# Editing an antibody against a RanBP2-type domain-containing protein

The starting design is an antibody Fv that rests its three heavy-chain CDR loops and one light-chain loop against a RanBP2-type domain-containing protein from Chryseobacterium. All structures and binding outcomes here are computed, and none is measured in an experiment.

The target, possibly one domain of the full protein: MEANSNTSKKMCPSYLGKIGAQLFGVVSKDGKVRFITPLTVTEDFLERNKDKNSLEQRFRFTGKCVEKGCAQWNAEESKCSLSQKVQNLDTHKETELFFCPIRSQCRWFSQDGKEACFACNEVTRNMEELLVGSQQ

The starting design: VH: QVQLVQSGAEVKKPGASVKVSCKASGYTDDFAFIHWVRQAPGQGLEWMGYIFDFIFYIKYNEKFKGKATMTSDTSASTAYMELSSLRSDDTAVYYCARTGEYNNMLLAYWGQGTTVTVSS VL: DIVMTQSPSTLSASVGDRVTITCKASQSIWSLLAWYQQKPGKAPKLLISDASNLESGVPSRFSGSGSGTEFTLTISSLQPDDFATYFCQQYYSETVTFGQGTKLEIK

Modelled complex:
């Protein structure tokens, strides 16, 4: 088996909560995301949480960035456009990096470095969807 | 400081079951993973799984699926681990361990251990 | 699962000796490795996290190093209280694994 490849796999930090994803963040009572060692999304987890608010309101998920298969992918620049939209939110921003279990493989970090991270714990996918929905 | 106090030693016959408790005191928050680790006599540490009750997440080491059942009572700050269909090779010390604030897989605090002896 | 291979299995040493215990991971775990000390009849005690971060109250003669797949625990000058079994643990993945342990005995 080859030890190295020129192809990098990058992980989306704003993935849907489904089988094949990993749970890597939990929204705490203060509304900020606490990041954890990624956990496999299991059928048991989904079943135990199905009668609550949207999974994406309570959790952050990661999965393989599908690039061209994603509506947020800018093919000309070979970039996820959502990273910049999150960076431009008018919200609290950290002044130092906090723990993130996927940073070394993160699509947003690979594109924009640590600038991609400073508001990342303030957002969930439902907030990102509102941003996308307002862009007509 | 966080302390984990486990239930006392148990002596059981093959085929029986046992339920070990692990009560947390001191600083505790909702964001705690409770792990279970076994140590057979003269052997190393063997991870059995964890429960993260805050989000209803349970993970078992595949070796212990069907043997161990982990539950919790958050209002009592107590986790439980039940072993079913006991065999003599289930004889071991069973530890609970809790994570600290920084990582959900780092076992920062340990209970004193519960010895389960299975003999005919 | 990530296999943690610890060596040696048993180590005999005298008070004052410098001792090194190694731990190898079957894949990169970055720096997400812990060391534990366990005395007979007692629960393990966390000594070192993040490969090299000494936990509060642990004597400075203990140190850890390494990253990726190879890690060491060093005791610079053994004291009587240090004779115990030592375990490494990876906490990189959602499944925890331990090294098999190193029993440190008085010569």

Numbering runs sequentially along each chain, and antibody residues are marked heavy or light.

In CDR-H1, heavy F31 lies against target V26, R34 and I36, heavy F33 meets target L39, and heavy D30 forms a salt bridge with target K29. In CDR-H2, heavy F54, I55, F56 and Y57 cover hydrophobic target residues V26, L39, F45 and F59 and reach the helix carrying R48 and N49. Heavy N104 and M105 of CDR-H3 sit on target T37, while light E94 hydrogen-bonds to target T40.

## Heavy I55→V, F56→G and N104→P

What happens with two smaller side chains in CDR-H2 and a proline in CDR-H3?

Prediction: This variant is far less likely to bind than the start, by the model. Originally, heavy I55 contacts target V26, F45 and F59, heavy F56 leans on target R48, and heavy N104 hydrogen-bonds to target T37. The variant cannot be placed reliably, so its contacts are unknown and no single edit can be blamed.

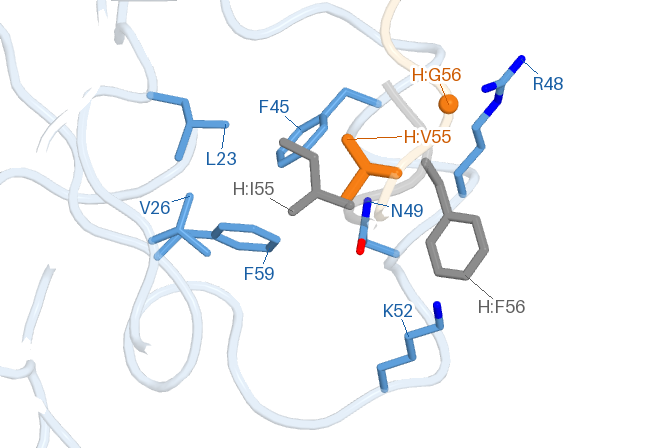
Heavy I55→V and F56→G near target V26, F45, R48 and F59, with old side chains gray, new ones orange and target residues blue. Here and below, any dashes link polar atoms that lie close in one sampled model; only those that persist from model to model count as bonds in the text.

## Heavy F33→Y and I55→L, light W30→L

How do two conservative heavy-chain edits fare alongside a smaller residue in CDR-L1?

Prediction: The calculation favors the trio, which becomes the current lead. Heavy Y33 gives up target L39 and only grazes V26 and I36, while heavy F52 takes over the L39 contact. Heavy L55 loses target F45 but keeps V26, F59 and the backbone hydrogen bond to N49. Light W30 only brushes target S104, and its replacement has no lasting contact.

Nearby, heavy F31 trades target I36 for S28, and heavy F56 gains target N49. This repacking may explain the gain, but the edits share the credit.

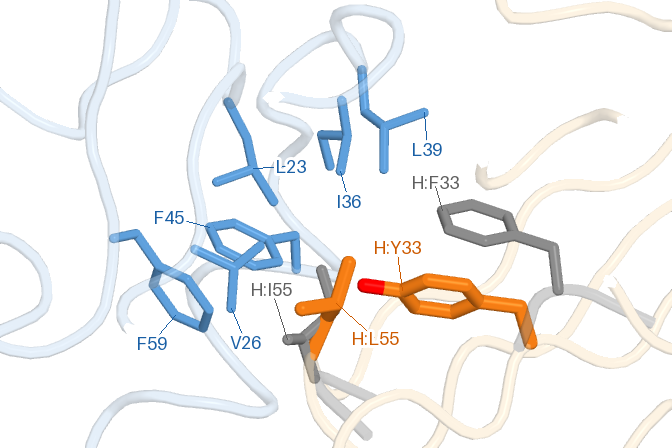
Heavy I55→L and F33→Y beside target V26, I36, L39, F45 and F59.

## Heavy D29→F, Y33→F and F54→G

What if CDR-H1 gains two phenylalanines while CDR-H2 gives one up?

Prediction: Binding is expected to be weaker than for the current lead. Heavy F33 contacts target I36 and L39, but heavy G54 loses the ring that lay on target V26, and heavy F29 drops a faint contact with target R34. Heavy F52 shifts from target L39 to V26, and heavy F56 leaves target N49 and K52. The losses in CDR-H2 plausibly outweigh the gains.

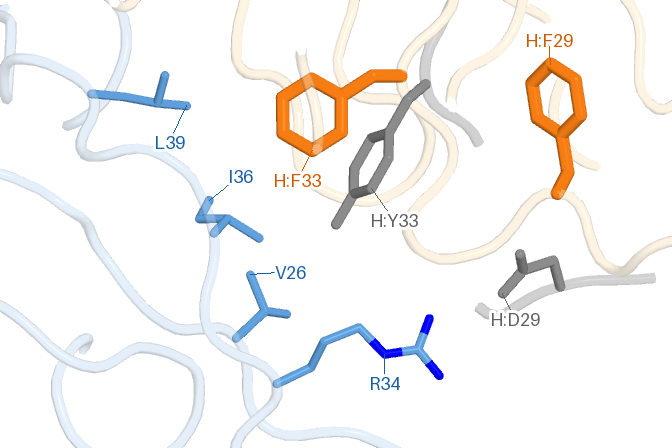
Heavy Y33→F and D29→F with target V26, R34, I36 and L39.

## Heavy D29→Q

Does it matter if this aspartate becomes a neutral amide?

Prediction: The model sees little difference, and the current lead stays. Heavy D29 only skims target R34, and glutamine finds no stable partner, suggesting that the charge contributes little in this design.

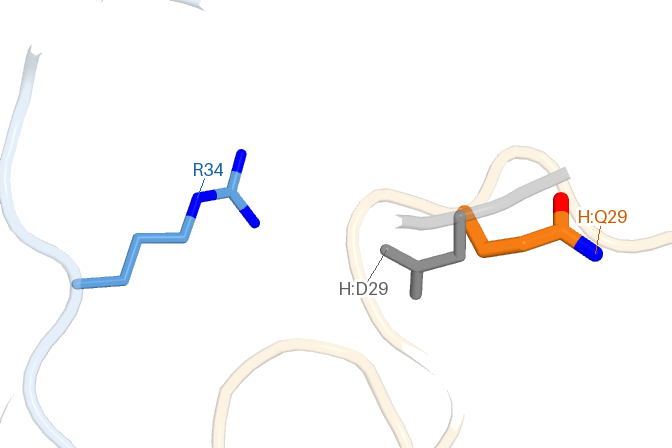
Heavy D29→Q beside target R34.

## Heavy I58→N, light Y91→K and E94→P

What comes of a polar residue in CDR-H2 plus lysine and proline in CDR-L3?

Prediction: The combination is strongly disfavored by the calculation. In the current lead, heavy I58 rests on target R48, light Y91 grazes target T37, and light E94 contacts target L39 and hydrogen-bonds to T40. Proline lacks glutamate's hydrogen-bonding side chain, which may matter, but the variant yields no trustworthy structure and the edits are not separated.

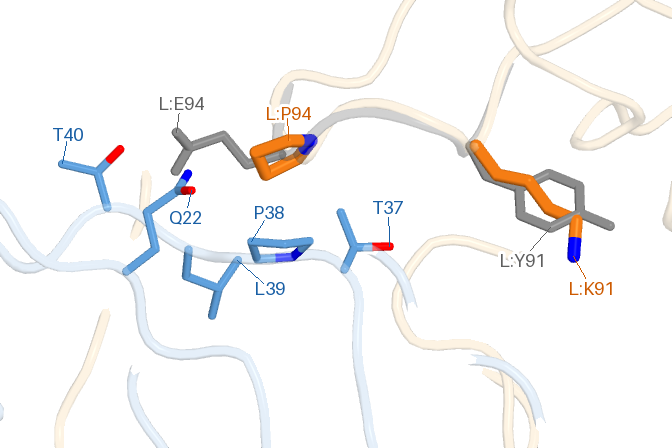
Light E94→P and Y91→K, laid onto the earlier design's pose, near target T37, P38, L39 and T40.

## Heavy F56→R

How does arginine compare with this aromatic ring?

Prediction: The variant is predicted to bind much more weakly. Heavy F56 lies against target R48, N49 and K52, and with arginine the model finds no convincing placement. Repulsion from the two positive target side chains is a reasonable inference.

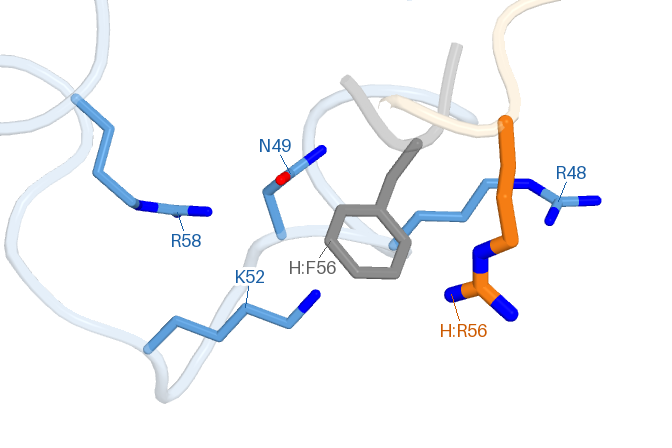
Heavy F56→R among target R48, N49, K52 and R58.

## Heavy L55→A

What does trimming this leucine to a methyl group do?

Prediction: Tighter binding is predicted, and the edit is carried into the current lead. Heavy A55 releases target V26 but retains F59 and the backbone hydrogen bond to N49. Heavy F52 now reaches target V26 and heavy F54 reaches target F59, although heavy I58 eases off target R48. The smaller residue seems to let neighboring rings settle onto the hydrophobic surface.

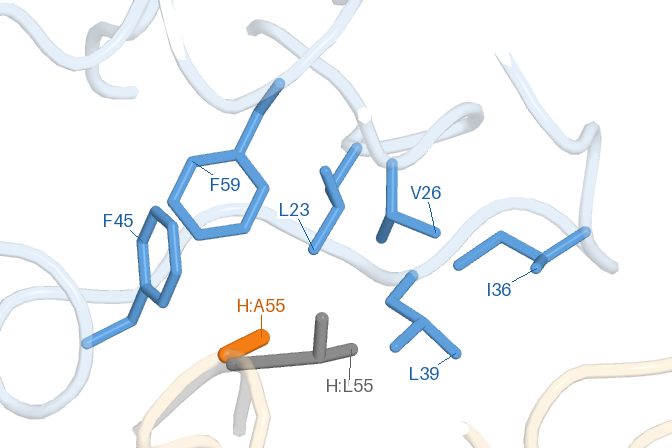
Heavy L55→A with target L23, V26, F45 and F59.

## Heavy D30→E

Does lengthening this acidic side chain by one carbon make a difference?

Prediction: Computed binding is about the same, so the edit is not kept. Heavy D30 by now makes only glancing contact with target K29, and glutamate makes none that persists. There appears to be little to lose here.

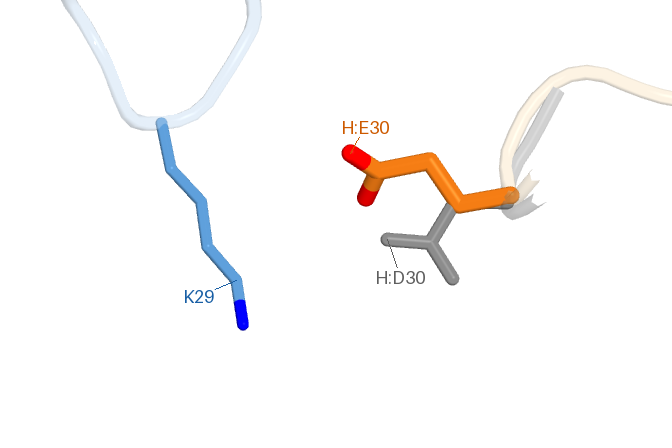
Heavy D30→E beside target K29.

## Heavy M105→E

What if a carboxylate replaces this CDR-H3 methionine?

Prediction: The model rates this variant less likely to bind. Heavy M105 sits against target T37, a contact glutamate does not maintain. Heavy E101 also loses its backbone hydrogen bond to target R34, and light E94 its packing against target L39 and T40. A charged group probably prefers water to this site, unsettling its neighbors.

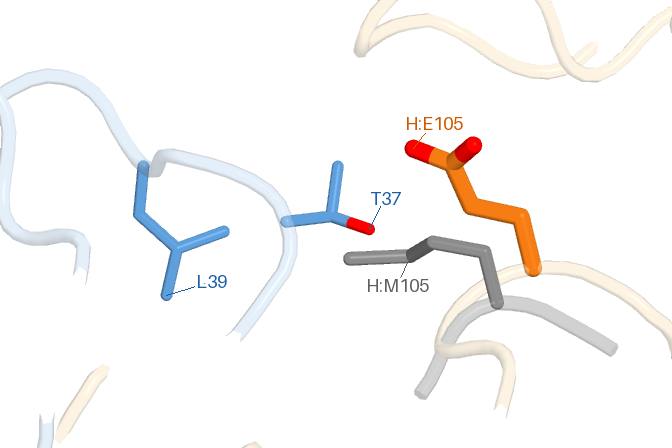
Heavy M105→E near target T37 and L39.

## Heavy F56→Q

How does a neutral, polar side chain fare in place of the ring?

Prediction: The calculation has no clear preference, and phenylalanine stays. Glutamine keeps the contact with target R48 while losing N49 and K52. The ring thus looks dispensable, which supports charge as arginine's problem, although that edit was made on an earlier lead.

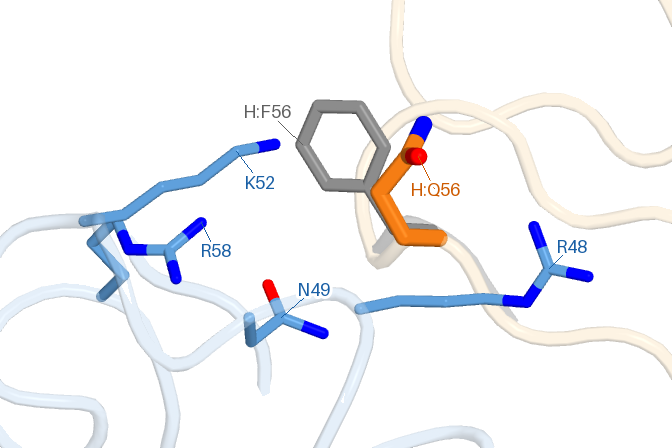
Heavy F56→Q among target R48, N49, K52 and R58.

## Heavy I58→D and M105→T, light S93→Y

What follows from an acid in CDR-H2, a threonine in CDR-H3 and a tyrosine in CDR-L3?

Prediction: Modelled binding is far weaker. Heavy D58 turns a marginal contact with target R48 into a salt bridge, but also approaches the like-charged target D44. Heavy T105 loses target T37, which light Y93 merely brushes, as the serine does. Heavy F54 gains a backbone hydrogen bond to target R58, while light E94 loses packing against target T40. The new polar contacts apparently cannot offset the combined costs.

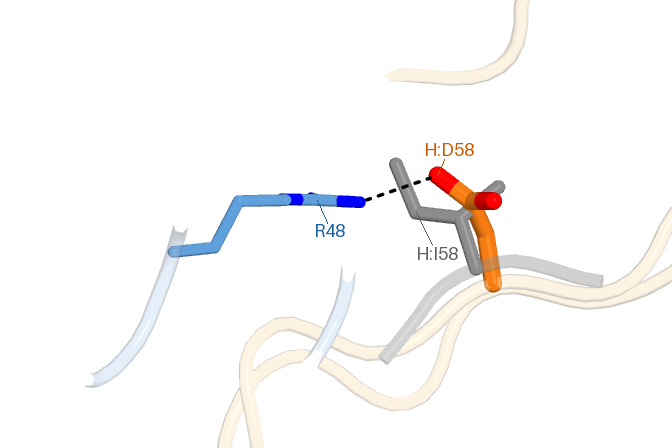
Heavy I58→D beside target R48.

## Heavy F52→N

What happens when this phenylalanine becomes a small amide?

Prediction: The calculation disfavors it by a wide margin. Heavy F52 covers target V26 in the current lead, whereas the variant has no dependable binding pose. Asparagine is probably too small and polar for this hydrophobic spot, and the ring may also support the loop's shape.

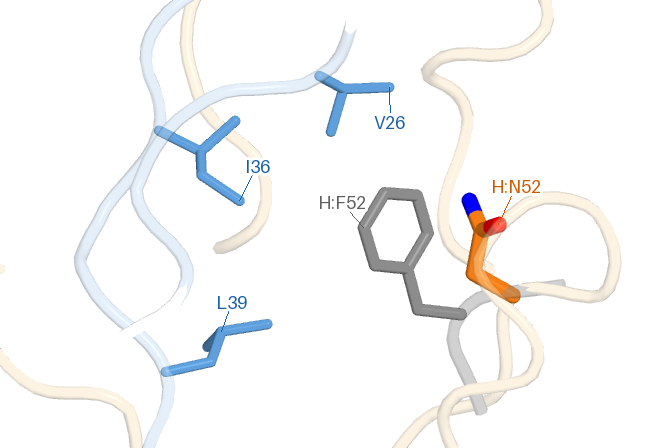
Heavy F52→N with target V26, I36 and L39.

## Heavy F31→L, F56→S and Y57→R

How does the design respond to exchanging three aromatic residues at once?

Prediction: It is predicted to bind more weakly, and in a different pose. Heavy L31 keeps target V26 and R34, adding a backbone hydrogen bond to the latter, but loses S28. Heavy S56 leaves target R48, N49 and K52. Heavy R57 contacts target T37, giving up tyrosine's hold on target L39, F45 and the T40 backbone. With the whole pose shifting, the cost cannot be assigned to one edit.

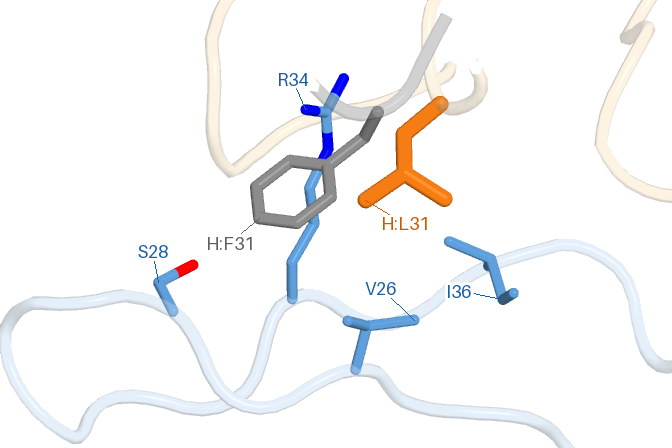
Heavy F31→L near target V26, S28, R34 and I36.

## Heavy I58→R

What does a positive charge do at this position?

Prediction: By the model, the variant is about as likely to bind as the current lead, which stays. Isoleucine hardly reaches target R48, while arginine lies against it despite their like charges. Added packing and repulsion may roughly cancel.

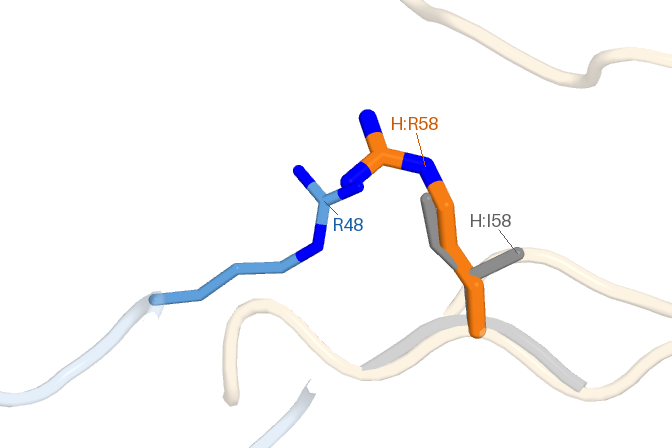
Heavy I58→R beside target R48.

## Heavy N103→Q

Does a longer amide in CDR-H3 change anything?

Prediction: Expected binding is essentially unchanged, and the edit is left out. Heavy N103 grazes target T37, and glutamine only skims target R34 and T37, consistent with a peripheral position.

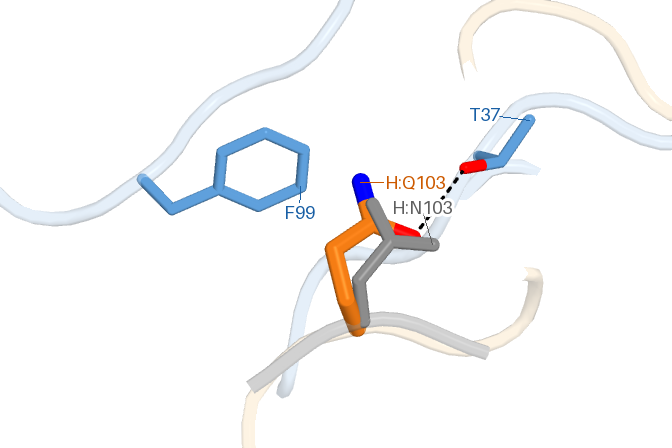
Heavy N103→Q with target T37 and F99.

## The final design

The best design carries heavy F33→Y, heavy I55→A (by way of leucine) and light W30→L. It is predicted to bind more tightly than the start, and its interface is modelled with confidence.

Its sequence: VH: QVQLVQSGAEVKKPGASVKVSCKASGYTDDFAYIHWVRQAPGQGLEWMGYIFDFAFYIKYNEKFKGKATMTSDTSASTAYMELSSLRSDDTAVYYCARTGEYNNMLLAYWGQGTTVTVSS VL: DIVMTQSPSTLSASVGDRVTITCKASQSILSLLAWYQQKPGKAPKLLISDASNLESGVPSRFSGSGSGTEFTLTISSLQPDDFATYFCQQYYSETVTFGQGTKLEIK

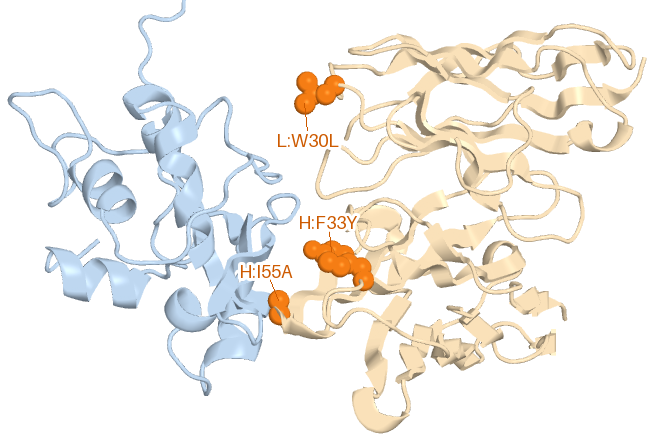
The final complex, with the target pale blue, the binder pale orange and side chains that differ from the start as orange spheres.

## What this target wants from a binder

The predictions favor hydrophobic cover over target V26, L39, F45 and F59, supplied here by the rings of heavy F31, F52, F54 and Y57. The evidence is strongest for heavy F52, the only one of these edited alone. Among them, heavy position 55 does better with alanine than leucine, keeping its backbone hydrogen bond to target N49.

Along the target's T37 to T40 loop, the favored design uses methionine at heavy 105 for packing, with hydrogen bonds from heavy Y57 and light E94. Target R34 takes a backbone hydrogen bond from heavy E101 and a salt bridge from heavy D29, though an earlier lead tolerates losing that acid.

Facing target R48 and K52, heavy position 56 accepts phenylalanine or glutamine. The calculations argue against arginine there, asparagine at heavy 52 and glutamate at heavy 105. Charge is best judged site by site: arginine is tolerated at heavy 58, while a salt bridge from that position does not rescue a variant that loses packing elsewhere.